The target is a bacterial DUF3135 domain-containing protein, possibly one domain of a longer chain. Its site is a stretch of helical surface where charged and polar side chains mingle with hydrophobic ones, and the binder is a nanobody. Every structure and binding effect described here is a computational prediction, not a measurement.

Target sequence: MQPHTKRQFSPDELSERARRHAMKSRENLQVASRLLELFPQILRSLKKSVSGKGARADREALIHPEYQSKVDQYIQVLGEGLEARIQFETHRMMLQAMQSQNAFHRVLQQKRFSNNPLK

Starting nanobody: QVQLVESGGGLVQTGDSLRLSCAASGRTFSVFNMGWFRQAPGKERELVAAISEKGDKTYYADFAKGRFTISRDNAKNMLYLRMSSLKPEDTAVYYCAASLGFRITPKEEEYDYWGQGTQVTVSS

In silico complex, binder last:
């Protein structure tokens, strides 16, 4: 049997990588949630600063550069959090696969040892 | 969670300069407005200076204008306060704080995350 990859992470390395991705995901999603909560307040503030009322004021606030900047921040933070979640799940699955492979090898070694009656 | 750790405090003499640093752990530093607050013994905590997330807007308390400079380095996740012409009345614990608010603000309650503080003592 031949190793399939030139680069292998140890279980400790996979676990640490998974932990870092989980922390990033949690932080980013928490910040994204807080940013989302601010949008009604931002829109109300911007509507007071634009001319006009009703639907025109609504449109002026939505296209305002300061509002769009906050939308861009939200999208970036959320996207990075979701990507970190995917990376966490990937590293967790890699760790589970490695642990299953190691357990399988231990079973095979014990079975070979048990079939040697002189020991 | 975003964690903030201040450093650079200490004992200095009247007229000295001192630079405070705030290291942010975490990955979202560049979305926060940042502020330096201070609290002298027996007094309410008060804003010293604030800076927007991009660093393009600043606010200074009256006692800080002309003597203190707030700055940030988003690549290094660092916030700074350069203090010059220090006076005994500047003696306080200085805190780094972060806000997700729409604009920079002097209101303490608008800051979501706080450091533990660093002591600055200015002797006569």
């Amino acid at each position: 049997m031949q190793p399939h990859t030139k680069r292998q992470f140890s279980p400790d390395e996979l676990s640490e990588r998974a932990r870092r991705h989980a922390m990033k995901s949690r932080e980013n999603l928490q910040v994204a949630s807080r940013l989302l909560e601010l949008f009604p307040q931002i829109l109300r503030s911007l509507k007071k600063s634009v001319s006009g009322k009703g639907a025109r004021a609504d449109r002026e606030a939505l296209i305002h550069p300061e509002y769009q900047s906050k939308v861009d921040q939200y999208i970036q933070v959320l996207g990075e959090g979701l990507e970190a979640r995917i990376q966490f799940e990937t590293h967790r699955m890699m760790l589970q696969a490695m642990q299953s492979q190691n357990a399988f090898h231990r079973v095979l070694q014990q079975k070979r040892f048990s079939n040697n009656p002189l020991k | 969670q975003v964690q903030l750790v201040e450093s650079g405090g200490g004992l200095v003499q009247t007229g000295d300069s001192l630079r405070l640093s705030c290291a942010a752990s975490g990955r979202t530093f560049s979305v926060f407005n940042m502020g330096w607050f201070r609290q002298a013994p027996g007094k309410e905590r008060e804003l010293v200076a604030a800076i927007s997330e991009k660093g393009d807007k600043t606010y200074y308390a009256d006692f800080a204008k002309g003597r203190f400079t707030i700055s940030r380095d988003n690549a290094k996740n660092m916030l700074y306060l350069r203090m010059s012409s220090l006076k005994p009345e500047d003696t306080a614990v200085y805190y780094c704080a972060a806000s997700l608010g729409f604009r920079i603000t002097p209101k303490e309650e608008e800051y979501d995350y706080w450091g533990q503080g660093t002591q600055v003592t200015v002797s006569s």

Residues are numbered sequentially along each chain, not by an antibody scheme. Each round makes replacements in the binder and is compared with the parent, the best design up to that point.

What do T28L in CDR1 and G101D in CDR3 do to the starting design? Computed binding stays about level, so the parent is kept. The binder's Thr28 hydrogen-bonds to target Glu27 through side chain and backbone. Leucine loses those bonds but keeps the packing and also reaches target Val77, which may compensate. Asp101, like the glycine, only grazes the target. Elsewhere, polar links to target Gln73 and Glu66 disappear.

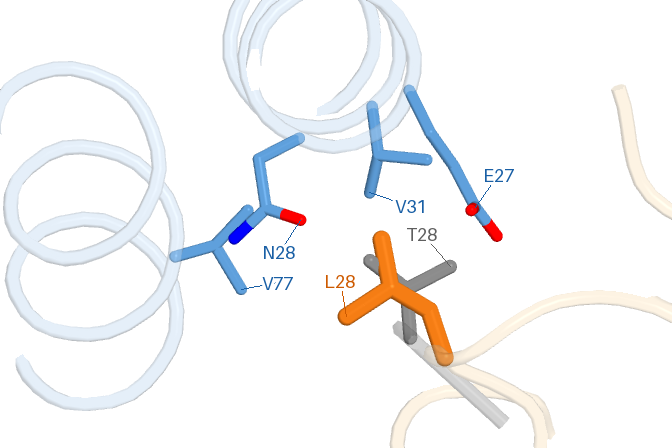
T28L beside target Glu27, Asn28, Val31 and Val77, with the old side chain gray, the new one orange and target residues blue. In every panel, a dashed line is a polar contact in that particular model; the discussion ignores those that don't recur across predictions.

How does T28L fare alongside F102K in CDR3? The pair is far inferior by the score and is dropped. No reliable complex is predicted. The binder's Phe102 had rested against target Ile42, Leu46, Glu66 and Lys70. Since Leu28 was tolerated before, the likelier problem is a lysine charge on that partly hydrophobic patch.

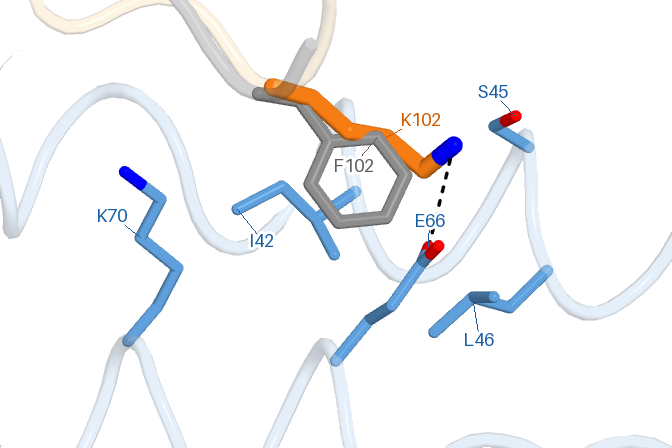
F102K with target Ile42, Ser45, Leu46, Glu66 and Lys70.

What follows from L100F and G101R, neighbours in CDR3? Computed binding goes down sharply, and the parent stays. The binder's Leu100 nestles against target Val31, Arg34 and Leu35, but the variant cannot be placed with confidence. A rigid ring may fit that spot badly, or Arg101 may be repelled by target Lys70.

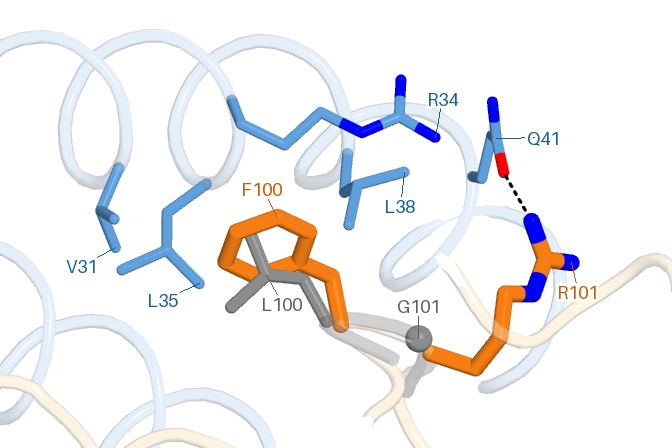
L100F and G101R near target Val31, Arg34, Leu35, Leu38 and Gln41.

What about G101A with D112F, both in CDR3? They are expected to make little difference and are not kept. Alanine, like glycine, merely brushes target Leu38 and Lys70. Phe112 gives up the aspartate's salt bridge to target Arg34, so that bridge seems dispensable, though shifting contacts in CDR1 could mask a cost.

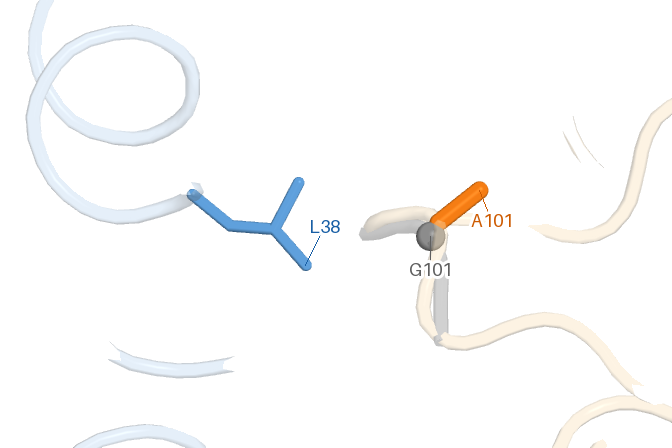
G101A next to target Leu38.

How does the design respond to T28A and K54L, the latter in CDR2? These are expected to hurt badly and are discarded. The model finds no convincing pose. Alanine lacks both the hydroxyl and much of the packing surface of the binder's Thr28, a more plausible loss than the faint contact of its Lys54 with target Ser69.

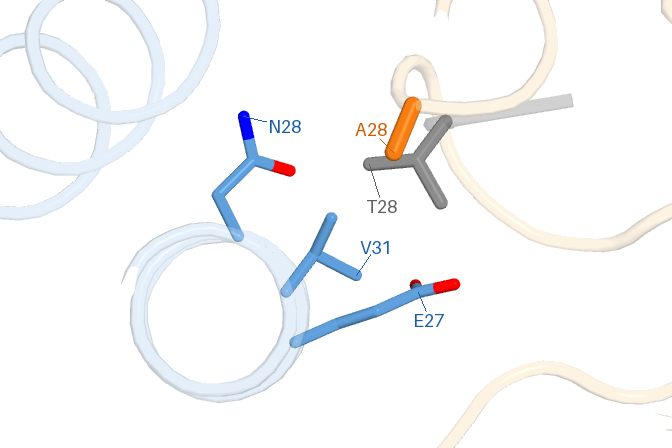
T28A with target Glu27, Asn28 and Val31.

What comes of R27K in CDR1 and Y113D in CDR3? Computed binding goes up, and this design becomes the parent. The binder's Lys27 does what the arginine did, lying against target Lys24 with a backbone hydrogen bond to target Glu27. Tyr113 had no lasting contact, whereas Asp113 just reaches target Arg34. Charge attraction there may help, but neither replacement is tested alone.

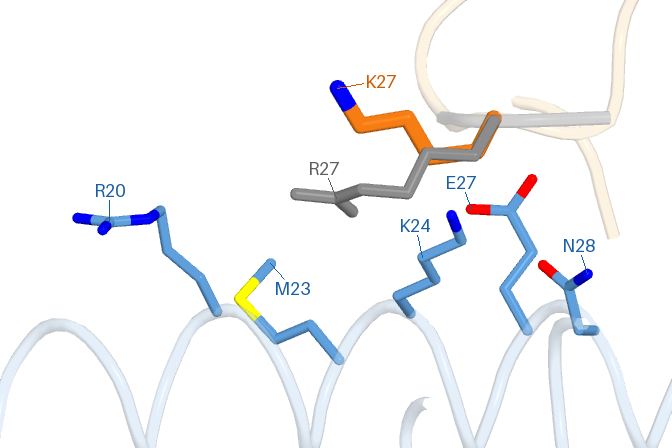
R27K among target Arg20, Met23, Lys24, Glu27 and Asn28.

What happens with V31A in CDR1 together with L100F? Computed binding goes down steeply, so neither is adopted. The binder's Val31 had only light contacts, including target Gln73 and Val77, and the variant has no dependable pose. Phe100 has now accompanied a large drop with different partners, which casts suspicion on the ring.

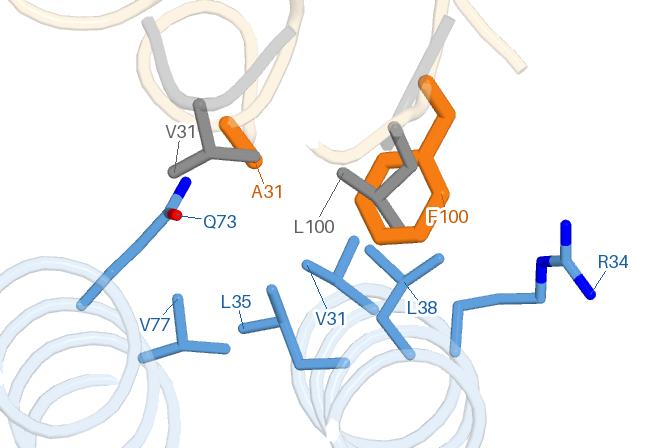
L100F and V31A near target Val31, Arg34, Leu35, Leu38, Gln73 and Val77.

What is the effect of G26H and T28W in CDR1? The variant is inferior by the score, and the parent stands. His26 leans on target Glu27 more than glycine did. Trp28 hydrogen-bonds to target Asn28 and extends to Gln76, Val77 and Glu80, but leaves Glu27 and Val31. The binder's Lys27 also loses its backbone bond, suggesting that the added bulk displaces the loop.

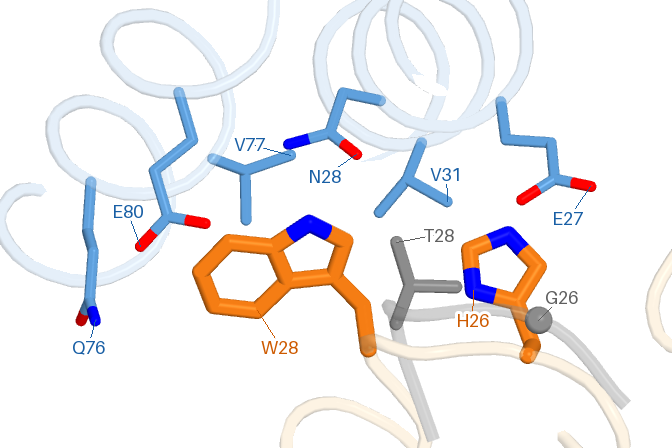
T28W and G26H with target Glu27, Asn28, Val31, Gln76, Val77 and Glu80.

Where do L100D and R103N in CDR3 lead? They are expected to hurt severely and are set aside. No trustworthy pose emerges. Aspartate brings a charge to the leucine's place by target Val31 and Leu35, while asparagine cannot form the salt bridge between the binder's Arg103 and target Glu66. Either could contribute.

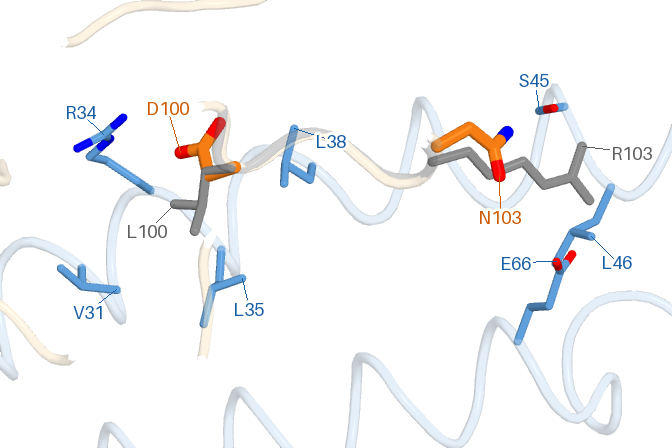
L100D and R103N laid onto the parent's pose, near target Val31, Arg34, Leu35, Leu38, Ser45, Leu46 and Glu66.

And F32L in CDR1 with L100Y? By the score this design is far inferior, leaving the parent in place. The binder's Phe32 and Leu100 both bear on target Val31, and with both replaced the binding mode becomes uncertain. The result is consistent with position 100 being unsuited to aromatic rings.

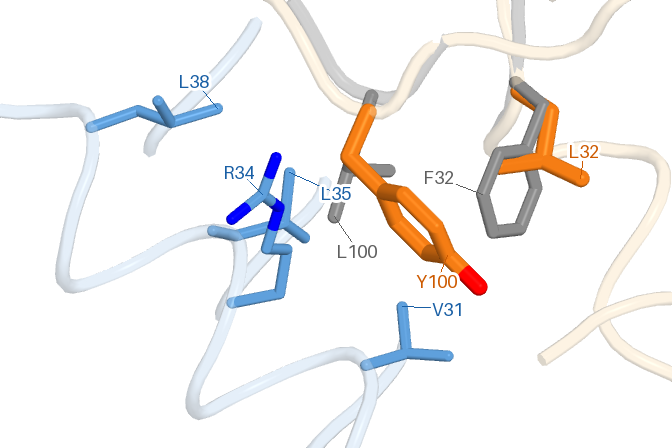
L100Y and F32L with target Val31, Arg34, Leu35 and Leu38.

How do G26Y and V31L play out? Computed binding goes down, and they are not carried forward. Tyr26 settles against target Glu27, and Leu31 meets target Gln73 and Val77 more fully than valine did. However, the binder's Thr28 loses touch with target Asn28, perhaps because its larger neighbours shift it.

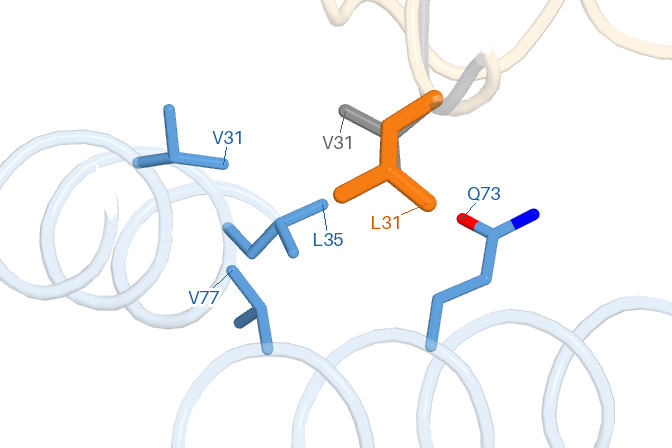
V31L beside target Val31, Leu35, Gln73 and Val77.

What if F32L is paired with L100V? The combination is expected to hurt and is rejected. Val100 still contacts target Arg34 and Leu35, but both shortened side chains let go of target Val31. Binder residues 27 and 28 lose their backbone bonds to target Glu27, despite new bonds elsewhere to target Gln30 and Lys70. The drop is milder than with Tyr100, so valine seems the closer substitute for leucine.

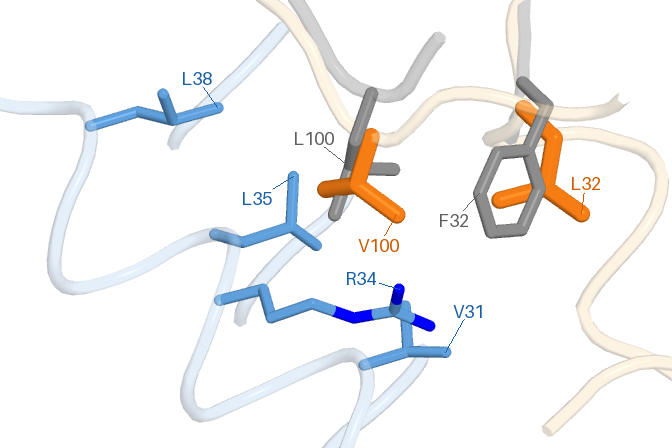
L100V and F32L near target Val31, Arg34, Leu35 and Leu38.

What do K27Y and, in CDR2, E53D bring? The result is superior by the score and takes over as parent. Tyr27 keeps the backbone bond and spreads across target Met23, Lys24 and Glu27, without putting a positive charge beside Lys24. Asp53 retains the glutamate's hydrogen bond to target Gln73 and adds a salt bridge to Lys70. Both could plausibly contribute.

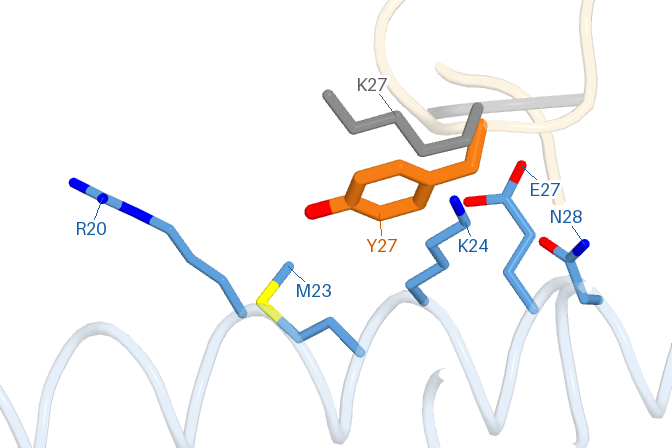
K27Y among target Arg20, Met23, Lys24, Glu27 and Asn28.

How do Y27V and T28S compare? With them, computed binding goes down, so the parent remains. The binder's Val27 touches target Glu27 and Val31 but no longer covers Met23 and Lys24. Ser28 hydrogen-bonds to target Glu80 instead of Glu27 and loses the threonine's packing. A hydroxyl alone may not be enough to seat the loop.

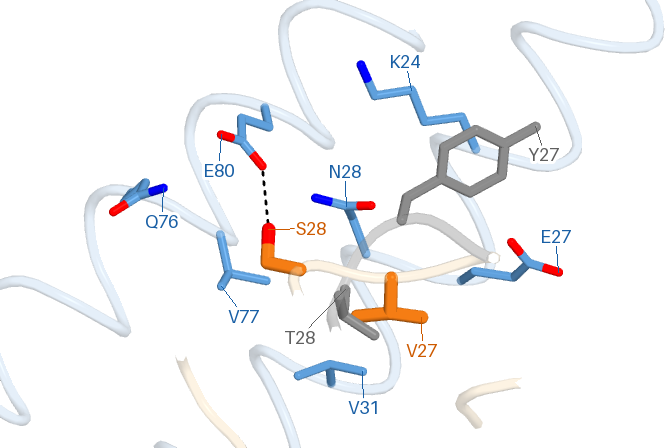
Y27V and T28S with target Lys24, Glu27, Asn28, Val31, Gln76, Val77 and Glu80.

What results from G26N with L100E? This variant is far inferior by the score and goes no further. Its placement is unresolved. The binder's Gly26 had hardly any contact to lose, so glutamate on the leucine's hydrophobic seat is the stronger suspect, even with target Arg34 nearby.

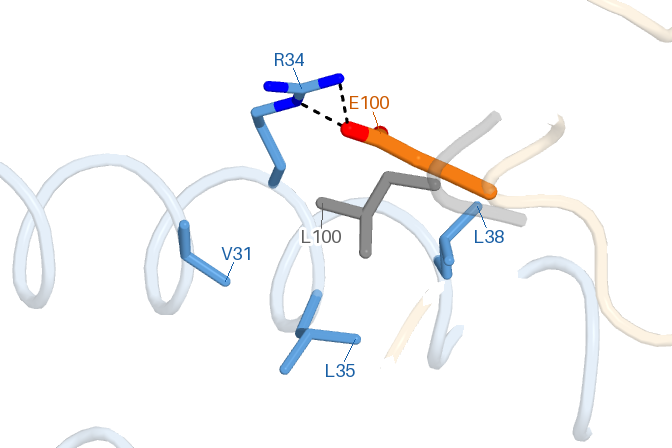
L100E facing target Val31, Arg34, Leu35 and Leu38.

What changes with T28Y and V31F? They are expected to hurt, and the parent is retained. Tyr28 hydrogen-bonds to target Lys24, Asn28 and Glu80, while Phe31 adds contact with target Val77 and a backbone bond to Lys70. Yet binder residues 27 and 28 lose their bonds to target Glu27, Tyr27 leaves target Met23, and Phe32 leaves target Val31. The new contacts apparently do not repay these losses.

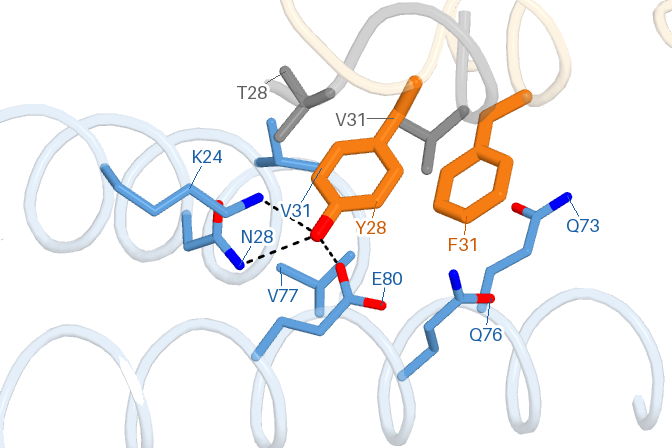
T28Y and V31F with target Lys24, Asn28, Val31, Gln73, Gln76, Val77 and Glu80.

What do G26Q and F102L do? Computed binding goes up, making this the new parent. Gln26 only skims target Glu27, and Leu102 meets the same target Ile42, Leu46 and Glu66 as the phenylalanine. Binder Ser25 gains a hydrogen bond to target Glu27, and Leu100 a backbone bond to target Lys70. Meanwhile, Tyr27's backbone bond, Asp53's salt bridge and a bond from Lys54 to target Ser69 vanish. These trades do not clearly explain the gain.

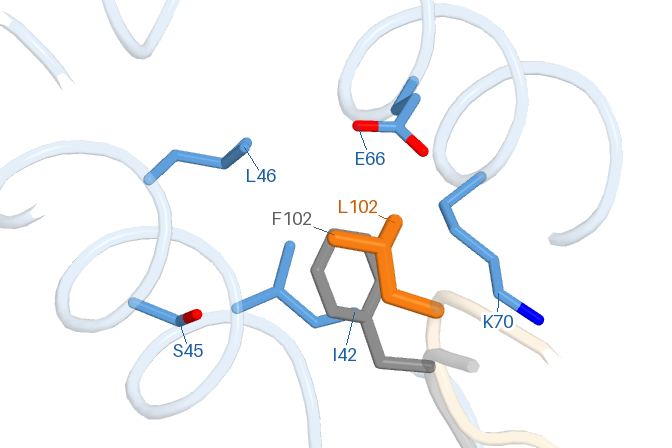
F102L against target Ile42, Ser45, Leu46, Glu66 and Lys70.

How do Y27R and E108A in CDR3 turn out? The design is inferior by the score, so the parent holds. Binder position 108 has no stable target contact before or after. Arg27 trades the tyrosine's broad packing for a like charge near target Lys24, and binder Ser25 and Thr28 lose their bonds to target Glu27. Repulsion and lost packing are the likely causes.

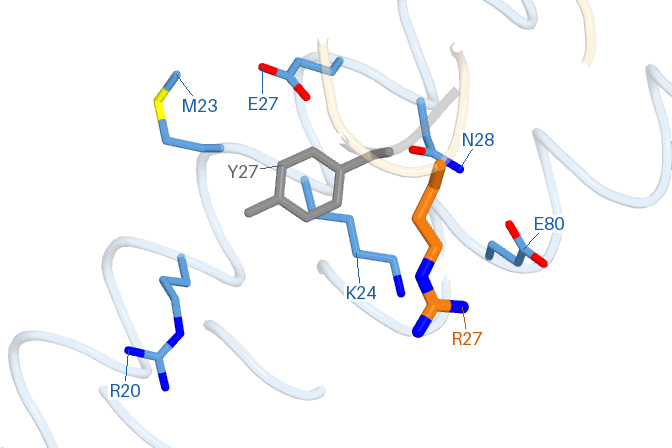
Y27R among target Arg20, Met23, Lys24, Glu27, Asn28 and Glu80.

The best design overall comes from round 17 and carries G26Q, R27Y, E53D, F102L and Y113D. It is far superior to the start by the score, and its interface is predicted with confidence.

Final nanobody: QVQLVESGGGLVQTGDSLRLSCAASQYTFSVFNMGWFRQAPGKERELVAAISDKGDKTYYADFAKGRFTISRDNAKNMLYLRMSSLKPEDTAVYYCAASLGLRITPKEEEYDDWGQGTQVTVSS

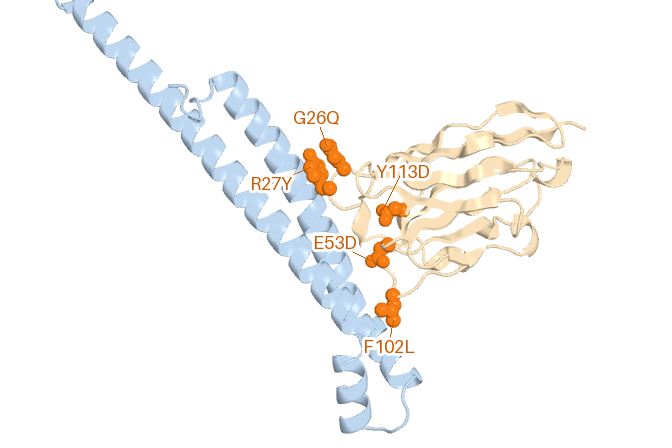
The final complex, with the target pale blue, the binder pale orange and side chains that differ from the start as orange spheres.

What does this target want from a binder? The predictions favor an interface carried by CDR1 and CDR3, though paired replacements leave individual credit uncertain. In CDR1, they favor tyrosine at 27 across target Met23 and Lys24, threonine at 28 bonded to target Glu27, valine at 31 by target Gln73 and Val77, and phenylalanine at 32 on target Val31. In CDR3, they favor leucine at 100 against target Val31, Arg34 and Leu35, and a hydrophobic side chain such as leucine at 102 against target Ile42 and Leu46. Polar partners complete the modelled interface: binder Asp53 with target Gln73, Arg103 with target Glu66, and Asp113 with target Arg34.

The predictions argue against rings or acids at binder position 100, lysine at 102, a return to positive charge at 27, and very small or aromatic side chains at 28. Extra bulk in CDR1 is expected to be a poor bargain when it pulls the loop away from target Glu27.